# Substitutions in a minibinder against PhnH

The target is the phosphonate C-P lyase system protein PhnH from Thermodesulfobacteriota.

Target sequence: MDSSRIIREHLTFRVLLQAMSHPGRVYPLPDFPKDWPIAVGFLGSVMDNEVGFAVIGDLELEKSIGLYTGSRRVAPEEADYLVLGNGHGSEKLTQVKRGSLEYPDTGATILYLVEELREGNGDIVLSGPGVDGTASLQIKGLPIAELHRLRQVNSEFPLGVDAVFLDEHKRIACIPRSSRIGVN

Starting binder sequence: DEEEIKKLFKETLKDLADASDGFYYYIFIKLLRFDKHINERFVSRFGGGDNEMVEDVEKLEEEARKEYRRRR

Predicted complex (target, then binder):
Amino acid sequence: MDSSRIIREHLTFRVLLQAMSHPGRVYPLPDFPKDWPIAVGFLGSVMDNEVGFAVIGDLELEKSIGLYTGSRRVAPEEADYLVLGNGHGSEKLTQVKRGSLEYPDTGATILYLVEELREGNGDIVLSGPGVDGTASLQIKGLPIAELHRLRQVNSEFPLGVDAVFLDEHKRIACIPRSSRIGVN
Amino acid sequence: DEEEIKKLFKETLKDLADASDGFYYYIFIKLLRFDKHINERFVSRFGGGDNEMVEDVEKLEEEARKEYRRRR
Repeated sequence: MDSSRIIREHLTFRVLLQAMSHPGRVYPLPDFPKDWPIAVGFLGSVMDNEVGFAVIGDLELEKSIGLYTGSRRVAPEEADYLVLGNGHGSEKLTQVKRGSLEYPDTGATILYLVEELREGNGDIVLSGPGVDGTASLQIKGLPIAELHRLRQVNSEFPLGVDAVFLDEHKRIACIPRSSRIGVN
Repeated sequence: DEEEIKKLFKETLKDLADASDGFYYYIFIKLLRFDKHINERFVSRFGGGDNEMVEDVEKLEEEARKEYRRRR
């Protein structure tokens, strides 16, 4: 692995840190190799052979993730990372790992592949830690029912999941389990 | 180069420590494990710094878990 890859992976980590710390804000990812699906670039920076993943609604992406990361494909209920293809929500969110009181960090990270993220003027209103007052977000390509599922899955804090949304323009926004989600 | 990468990693560990504001223990621990994996790749590839950066990440993770349990 050359030093440019290590730097790119570390910069991706810093973007994730910013996005999780400021729910509802939209951040650009570093550039990945042009041939790579955007999700593979992001997941290749955060996954390794010690974690399990599951993908819903995209068999080609599932193969690519396994090839590039060395991570094991597992059932959604065992996944550390659950990837949902563009336009898909998941009834399986009720079955994912939500952590435990002793080890809340073992809850899954959900990666939603969406069309477009926009700050402001949105149907999604976030509040809670990391937000000054409220933050407004639009997520084009996410079924409304999925927002309700996220609220339900995260209703027993500190148990829950942390959501990352990745759009087609290499930008992310996050909704961690600690955020209150309103839909207008 | 290697020295610039080491500086970047150390700045990130400081930012993680400073970003902790008491409620984010589960997210903080998850992000520390991710940063630990990045540091381990760096140490494995370059061999420099031996275990120092990995040990710094492990110390931060232990401190965060201890604080989470104290506040729980």

All structures and binding outcomes here are computed predictions, and none has been measured experimentally.

## 1. Positions 4, 15, 22 and 35

The first variant gives the binder phenylalanine in place of Glu4, glutamate in place of Asp15, asparagine in place of Gly22 and tyrosine in place of Asp35. Originally, Asp15 pairs with target Arg14, Asp35 lies against target Phe13, and the other two make no steady contact.

The combination is predicted to improve binding and becomes the running best. Phe4 packs on target Ile7, Glu15 keeps the salt bridge, and Tyr35 rests on target Phe13 and His10, hydrogen-bonding to the latter. An aromatic ring probably suits this surface better than a carboxylate, although no substitution is isolated.

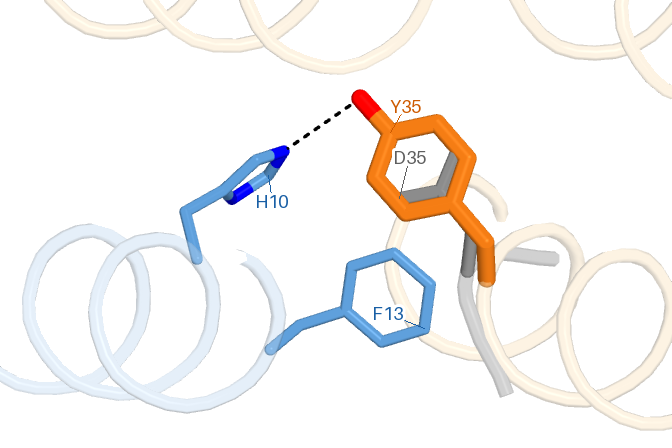
Tyrosine in place of Asp35 beside target His10 and Phe13, with the old side chain gray, the new one orange and target residues blue. The close-ups each come from a single predicted structure, whose polar contacts are dashed; the discussion ignores those that don't recur across predictions.

## 2. Positions 19, 31 and 65

Serine goes in place of Ala19, and valine in place of both Leu31 and Arg65. Ala19 grazes target Leu17 and Ser21, Leu31 packs on target Phe13 and Leu16, and Arg65 pairs with target Asp105.

Affinity is expected to fall sharply, and no reliable complex emerges. Shortening a hydrophobic anchor while removing a salt bridge is a plausible cause.

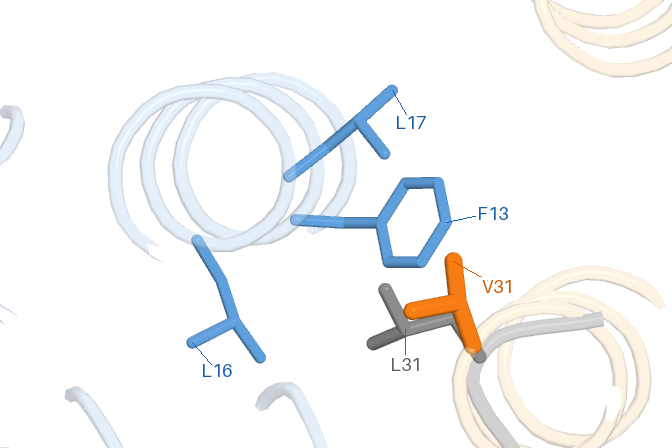
Valine in place of Leu31, with target Phe13, Leu16 and Leu17.

## 3. Positions 8, 30 and 42

This variant has methionine in place of Leu8, proline in place of Lys30 and arginine in place of Phe42. Leu8 contacts target Ile7 and His10, while Phe42 brushes target Ile6. Lys30, in the second helix, pairs with target Asp162 and hydrogen-bonds to Thr109 and the backbone of Gly107 and Ala108.

The set is predicted to impair binding. Met8 and Arg42 preserve the old contacts, but Pro30 loses the polar network and may also distort the helix.

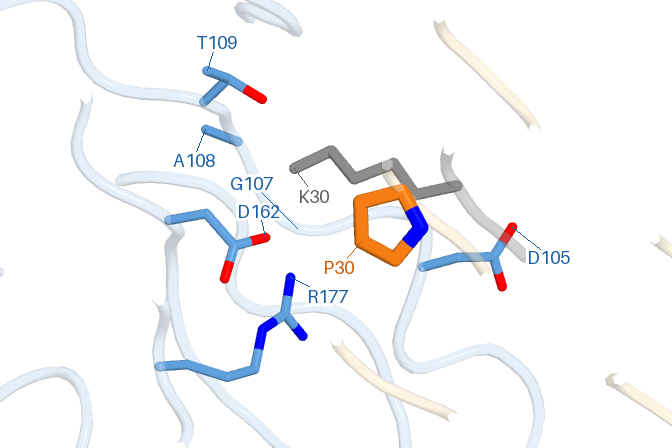
Proline in place of Lys30, with target Gly107, Ala108, Thr109 and Asp162.

## 4. Positions 19, 35 and 68

Next come proline in place of Ala19, histidine in place of Tyr35 and glutamate in place of Tyr68. Ala19 is peripheral, Tyr35 covers target His10 and Phe13, and Tyr68 packs on target Pro104 and bonds to the Leu101 backbone.

A large loss of affinity is expected, and the binder cannot be placed with confidence. Losing both tyrosines could be responsible, as could proline within the first helix.

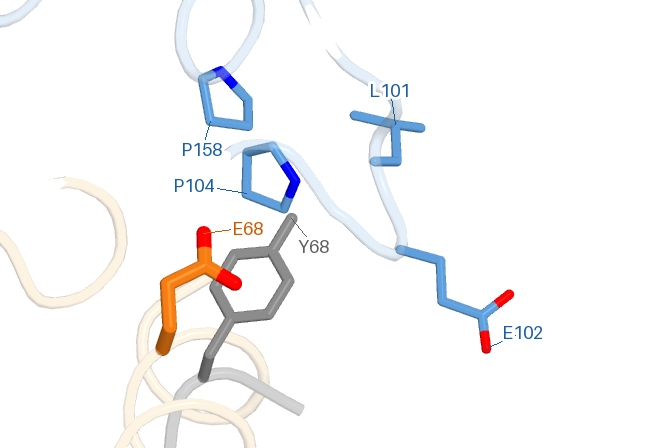
Glutamate in place of Tyr68, near target Leu101 and Pro104.

## 5. Positions 19, 30, 31 and 33

Valine stands in place of Ala19 and Leu31, and threonine in place of Lys30 and Arg33. Ala19 makes little contact, whereas Leu31 meets target Phe13 and Leu16, and Lys30 and Arg33 pair with target Asp162 and Asp105, respectively.

These substitutions are predicted to impair binding severely. Both salt bridges vanish, and Val31 retains only target Phe13. The short, branched side chains probably lack the necessary reach.

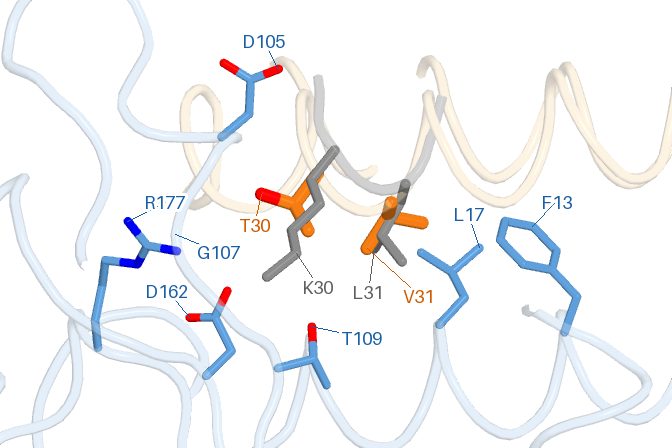
Threonine in place of Lys30 and valine in place of Leu31, with target Phe13, Asp105 and Asp162.

## 6. Position 40

The sole substitution is arginine in place of Glu40, a second-helix residue with no steady target contact.

It is expected to reduce affinity. Arg40 does form a salt bridge with target Glu50, so the contacts leave the loss unexplained. An extra ion pair need not be a net gain.

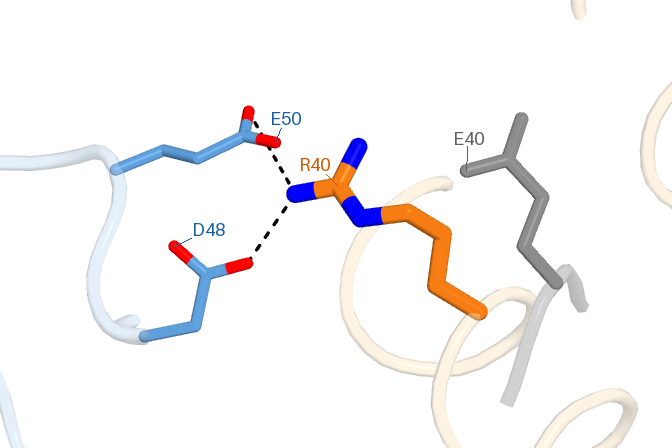
Arginine in place of Glu40, with target Asp48 and Glu50.

## 7. Position 34

Isoleucine is tested in place of Phe34, which packs on target Phe13.

Predicted binding is essentially unchanged, and the running best stands. Ile34 touches target Phe13 and Val46, while binder Arg33 loses its salt bridge. The site appears to accept an aliphatic side chain as readily as a ring.

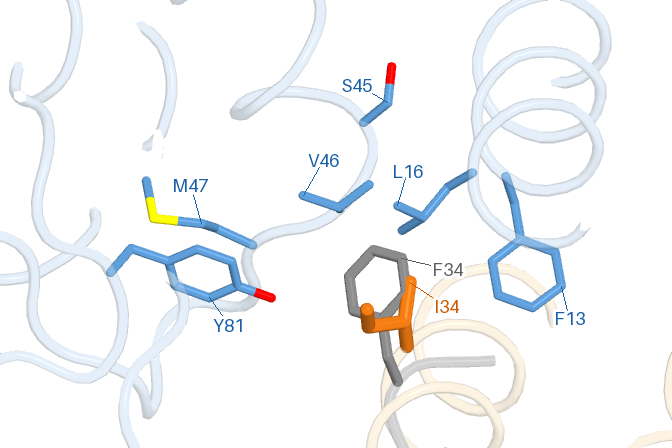
Isoleucine in place of Phe34, with target Phe13 and Val46.

## 8. Position 19

The binder receives asparagine in place of Ala19, which barely reaches target Leu17 and Ser21.

Expected affinity stays about level, so the substitution is not retained. Asn19 only skims target Ser21, and new contacts from binder Glu15 may be offset by packing lost elsewhere along the first helix.

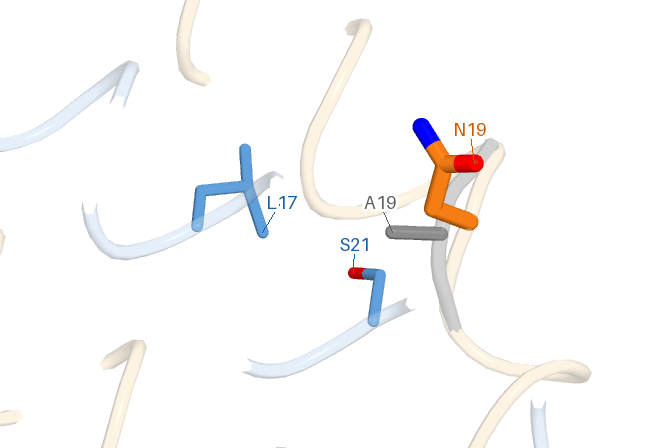
Asparagine in place of Ala19, with target Leu17 and Ser21.

## 9. Positions 19, 30, 68 and 72

This variant carries tyrosine in place of Ala19, histidine in place of Lys30, methionine in place of Tyr68 and tryptophan in place of Arg72. Lys30 holds its network around target Asp162, Tyr68 contacts target Leu101 and Pro104, and the other two touch only lightly.

The prediction is for greatly impaired binding, with no dependable binding arrangement. Histidine, shorter and mostly neutral, is probably a poor substitute for lysine, though any of the four could contribute.

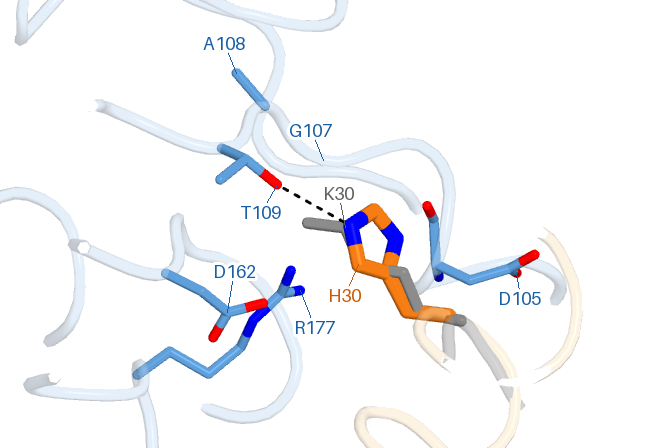
Histidine in place of Lys30, with target Gly107, Thr109 and Asp162.

## 10. Positions 23, 24 and 34

Here the binder has leucine in place of Phe23, serine in place of Tyr24 and isoleucine in place of Phe34. In the loop, Phe23 packs on target Leu17, Met20 and Ser21, and Tyr24 on target Pro129, Phe157 and Ser178. Phe34 meets target Phe13.

Together they are expected to enhance affinity, giving a new running best. Leu23 keeps target Met20 and Ser21, Ser24 hydrogen-bonds to target Ser178, and Ile34 adds target Val46. Since Ile34 alone was neutral, the smaller loop residues may be what helps.

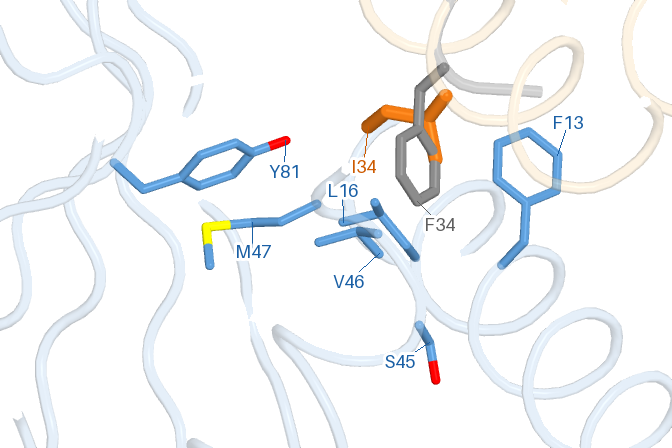
Isoleucine in place of Phe34, among target Phe13, Leu16 and Val46.

## 11. Positions 9, 16 and 33

The substitutions are tryptophan in place of Phe9, asparagine in place of Leu16 and threonine in place of Arg33. Phe9 packs on target Ile6 and His10, binder Leu16 covers target Phe13 and Leu17, and Arg33 pairs with target Asp105.

Binding is predicted to suffer heavily. Trp9 scarcely touches the target, Asn16 loses target Leu17, and Thr33 has no steady partner. A polar amide probably fits this hydrophobic patch poorly.

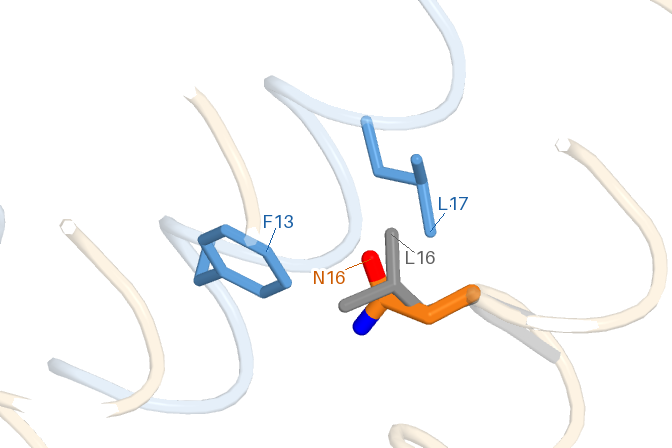
Asparagine in place of binder Leu16, with target Phe13 and Leu17.

## 12. Positions 24, 29 and 72

Tyrosine returns in place of Ser24, with methionine in place of Ile29 and asparagine in place of Arg72. Ser24 bonds to target Ser178, Ile29 lies against target Asp105, and Arg72 pairs with target Glu102.

Reduced affinity is expected. Tyr24 regains its earlier packing and Met29 keeps its partner, but Asn72 disengages. The lost salt bridge or the bulkier loop could account for the decline.

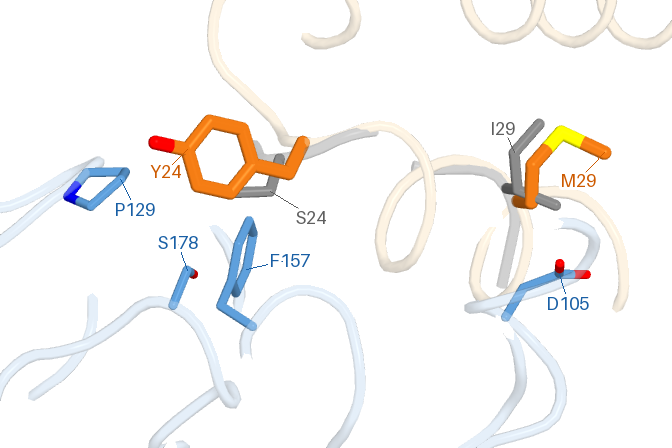
Tyrosine in place of Ser24 and methionine in place of Ile29, with target Asp105, Pro129, Phe157 and Ser178.

## 13. Positions 22, 30, 41 and 69

This variant places threonine in place of Asn22, tyrosine in place of Lys30, glutamine in place of Arg41 and glycine in place of Arg69. Asn22 contacts target Ser21 and Gly130, and the three basic residues pair with target Asp162, Glu9 and Glu102, respectively.

It is predicted to impair binding substantially. Tyr30 still bonds to target Thr109, but all three salt bridges disappear, suggesting that this hydrogen bond cannot compensate for the missing charges.

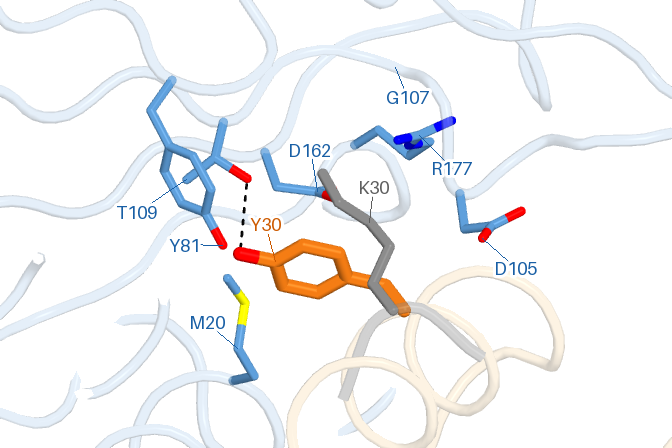
Tyrosine in place of Lys30, with target Thr109, Asp162 and Arg177.

## 14. Position 19

Asparagine is again tried in place of Ala19, which still only grazes target Leu17 and Ser21.

This time it is predicted to improve binding, and it joins the running best. Asn19 packs on target Ser21, and binder Glu11 gains a salt bridge with target Arg14. The substitutions at 23, 24 and 34 have arrived since the earlier attempt, so the benefit seems to depend on context.

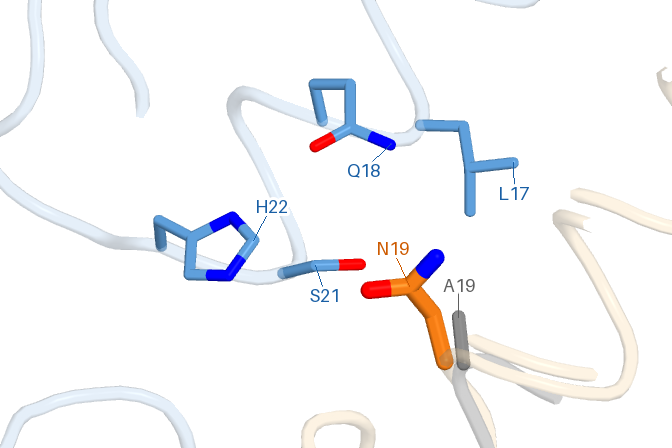
Asparagine in place of Ala19, with target Leu17, Gln18, Ser21 and His22.

## 15. Positions 37, 42 and 46

The second helix takes glycine in place of His37, alanine in place of Phe42 and asparagine in place of Phe46. His37 rests on target Asp48 and Phe42 on target Ile6, while Phe46 brushes target Ser3 and Ile6.

Enhanced affinity is expected, and all three are carried forward. Ala42 still meets target Ile6, Asn46 reaches target Met1, and binder Arg45 pairs with target Glu9. Less bulk may let the helix settle more favorably.

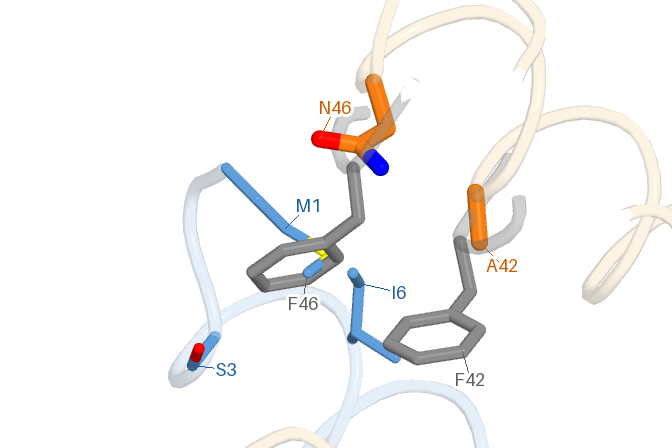
Asparagine in place of Phe46 and alanine in place of Phe42, with target Met1, Ser3 and Ile6.

## 16. Positions 29, 38 and 44

Valine appears in place of Ile29 and Ile38, and lysine in place of Ser44. Ile29 touches target Asp105, Ile38 packs on target Glu9 and Phe13, and Ser44 has no steady contact.

The variant is predicted to impair binding. Val29 keeps its partner and Lys44 finds none, while Val38 exchanges target Phe13 for His10. Thinner coverage of Phe13 is a possible cause.

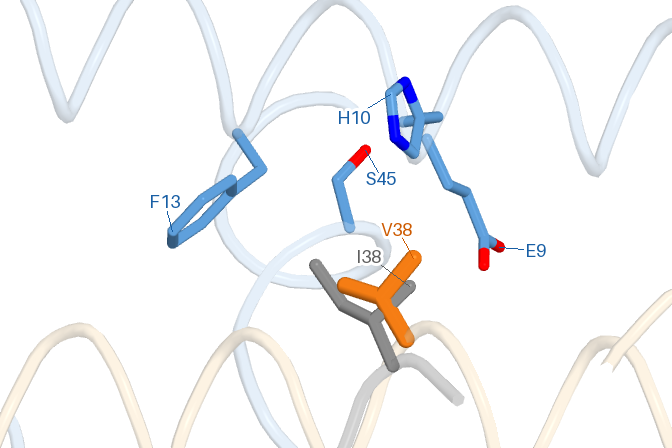
Valine in place of Ile38, with target Glu9, His10 and Phe13.

## What the predictions favor

The best design is variant 15, which accumulates the substitutions of variants 1, 10, 14 and 15. Its interface is modelled with confidence, and it is predicted to bind far better than the starting design.

Final binder sequence: DEEFIKKLFKETLKELADNSDNLSYYIFIKLLRIYKGINERAVSRNGGGDNEMVEDVEKLEEEARKEYRRRR

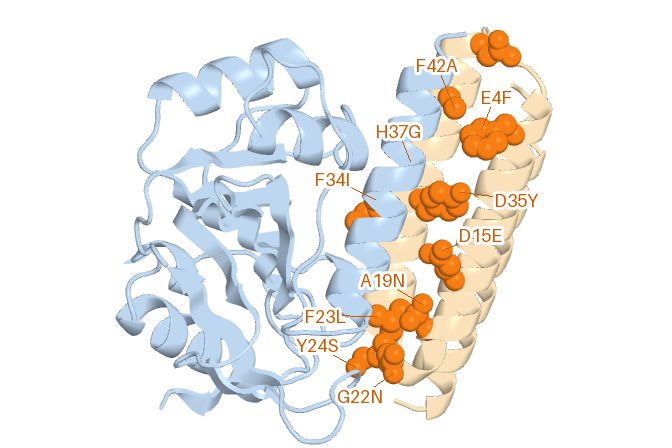
The final complex, with the target pale blue, the binder pale orange and side chains that differ from the start as orange spheres.

The predictions favor hydrophobic coverage of target Phe13 and its neighbors, supplied by binder Leu16, Leu31, Ile34 and Ile38, with Tyr35 also bonding to target His10. They also favor long, positive side chains: binder Lys30 for target Asp162, Arg33 and Arg65 for target Asp105, and Arg69 and Arg72 for target Glu102. Binder Tyr26 and Tyr68 pack on target Pro104, and glutamates at 11 and 15 complement target Arg14.

Smaller residues suit binder positions 23, 24, 37, 42 and 46, and asparagine suits position 19 in that setting. The changes to avoid are shortening the hydrophobic anchors, removing the basic residues, introducing helical prolines and placing arginine at 40. Every variant that replaces Lys30 is predicted to bind worse, but as with most of these preferences, the evidence comes from combined substitutions.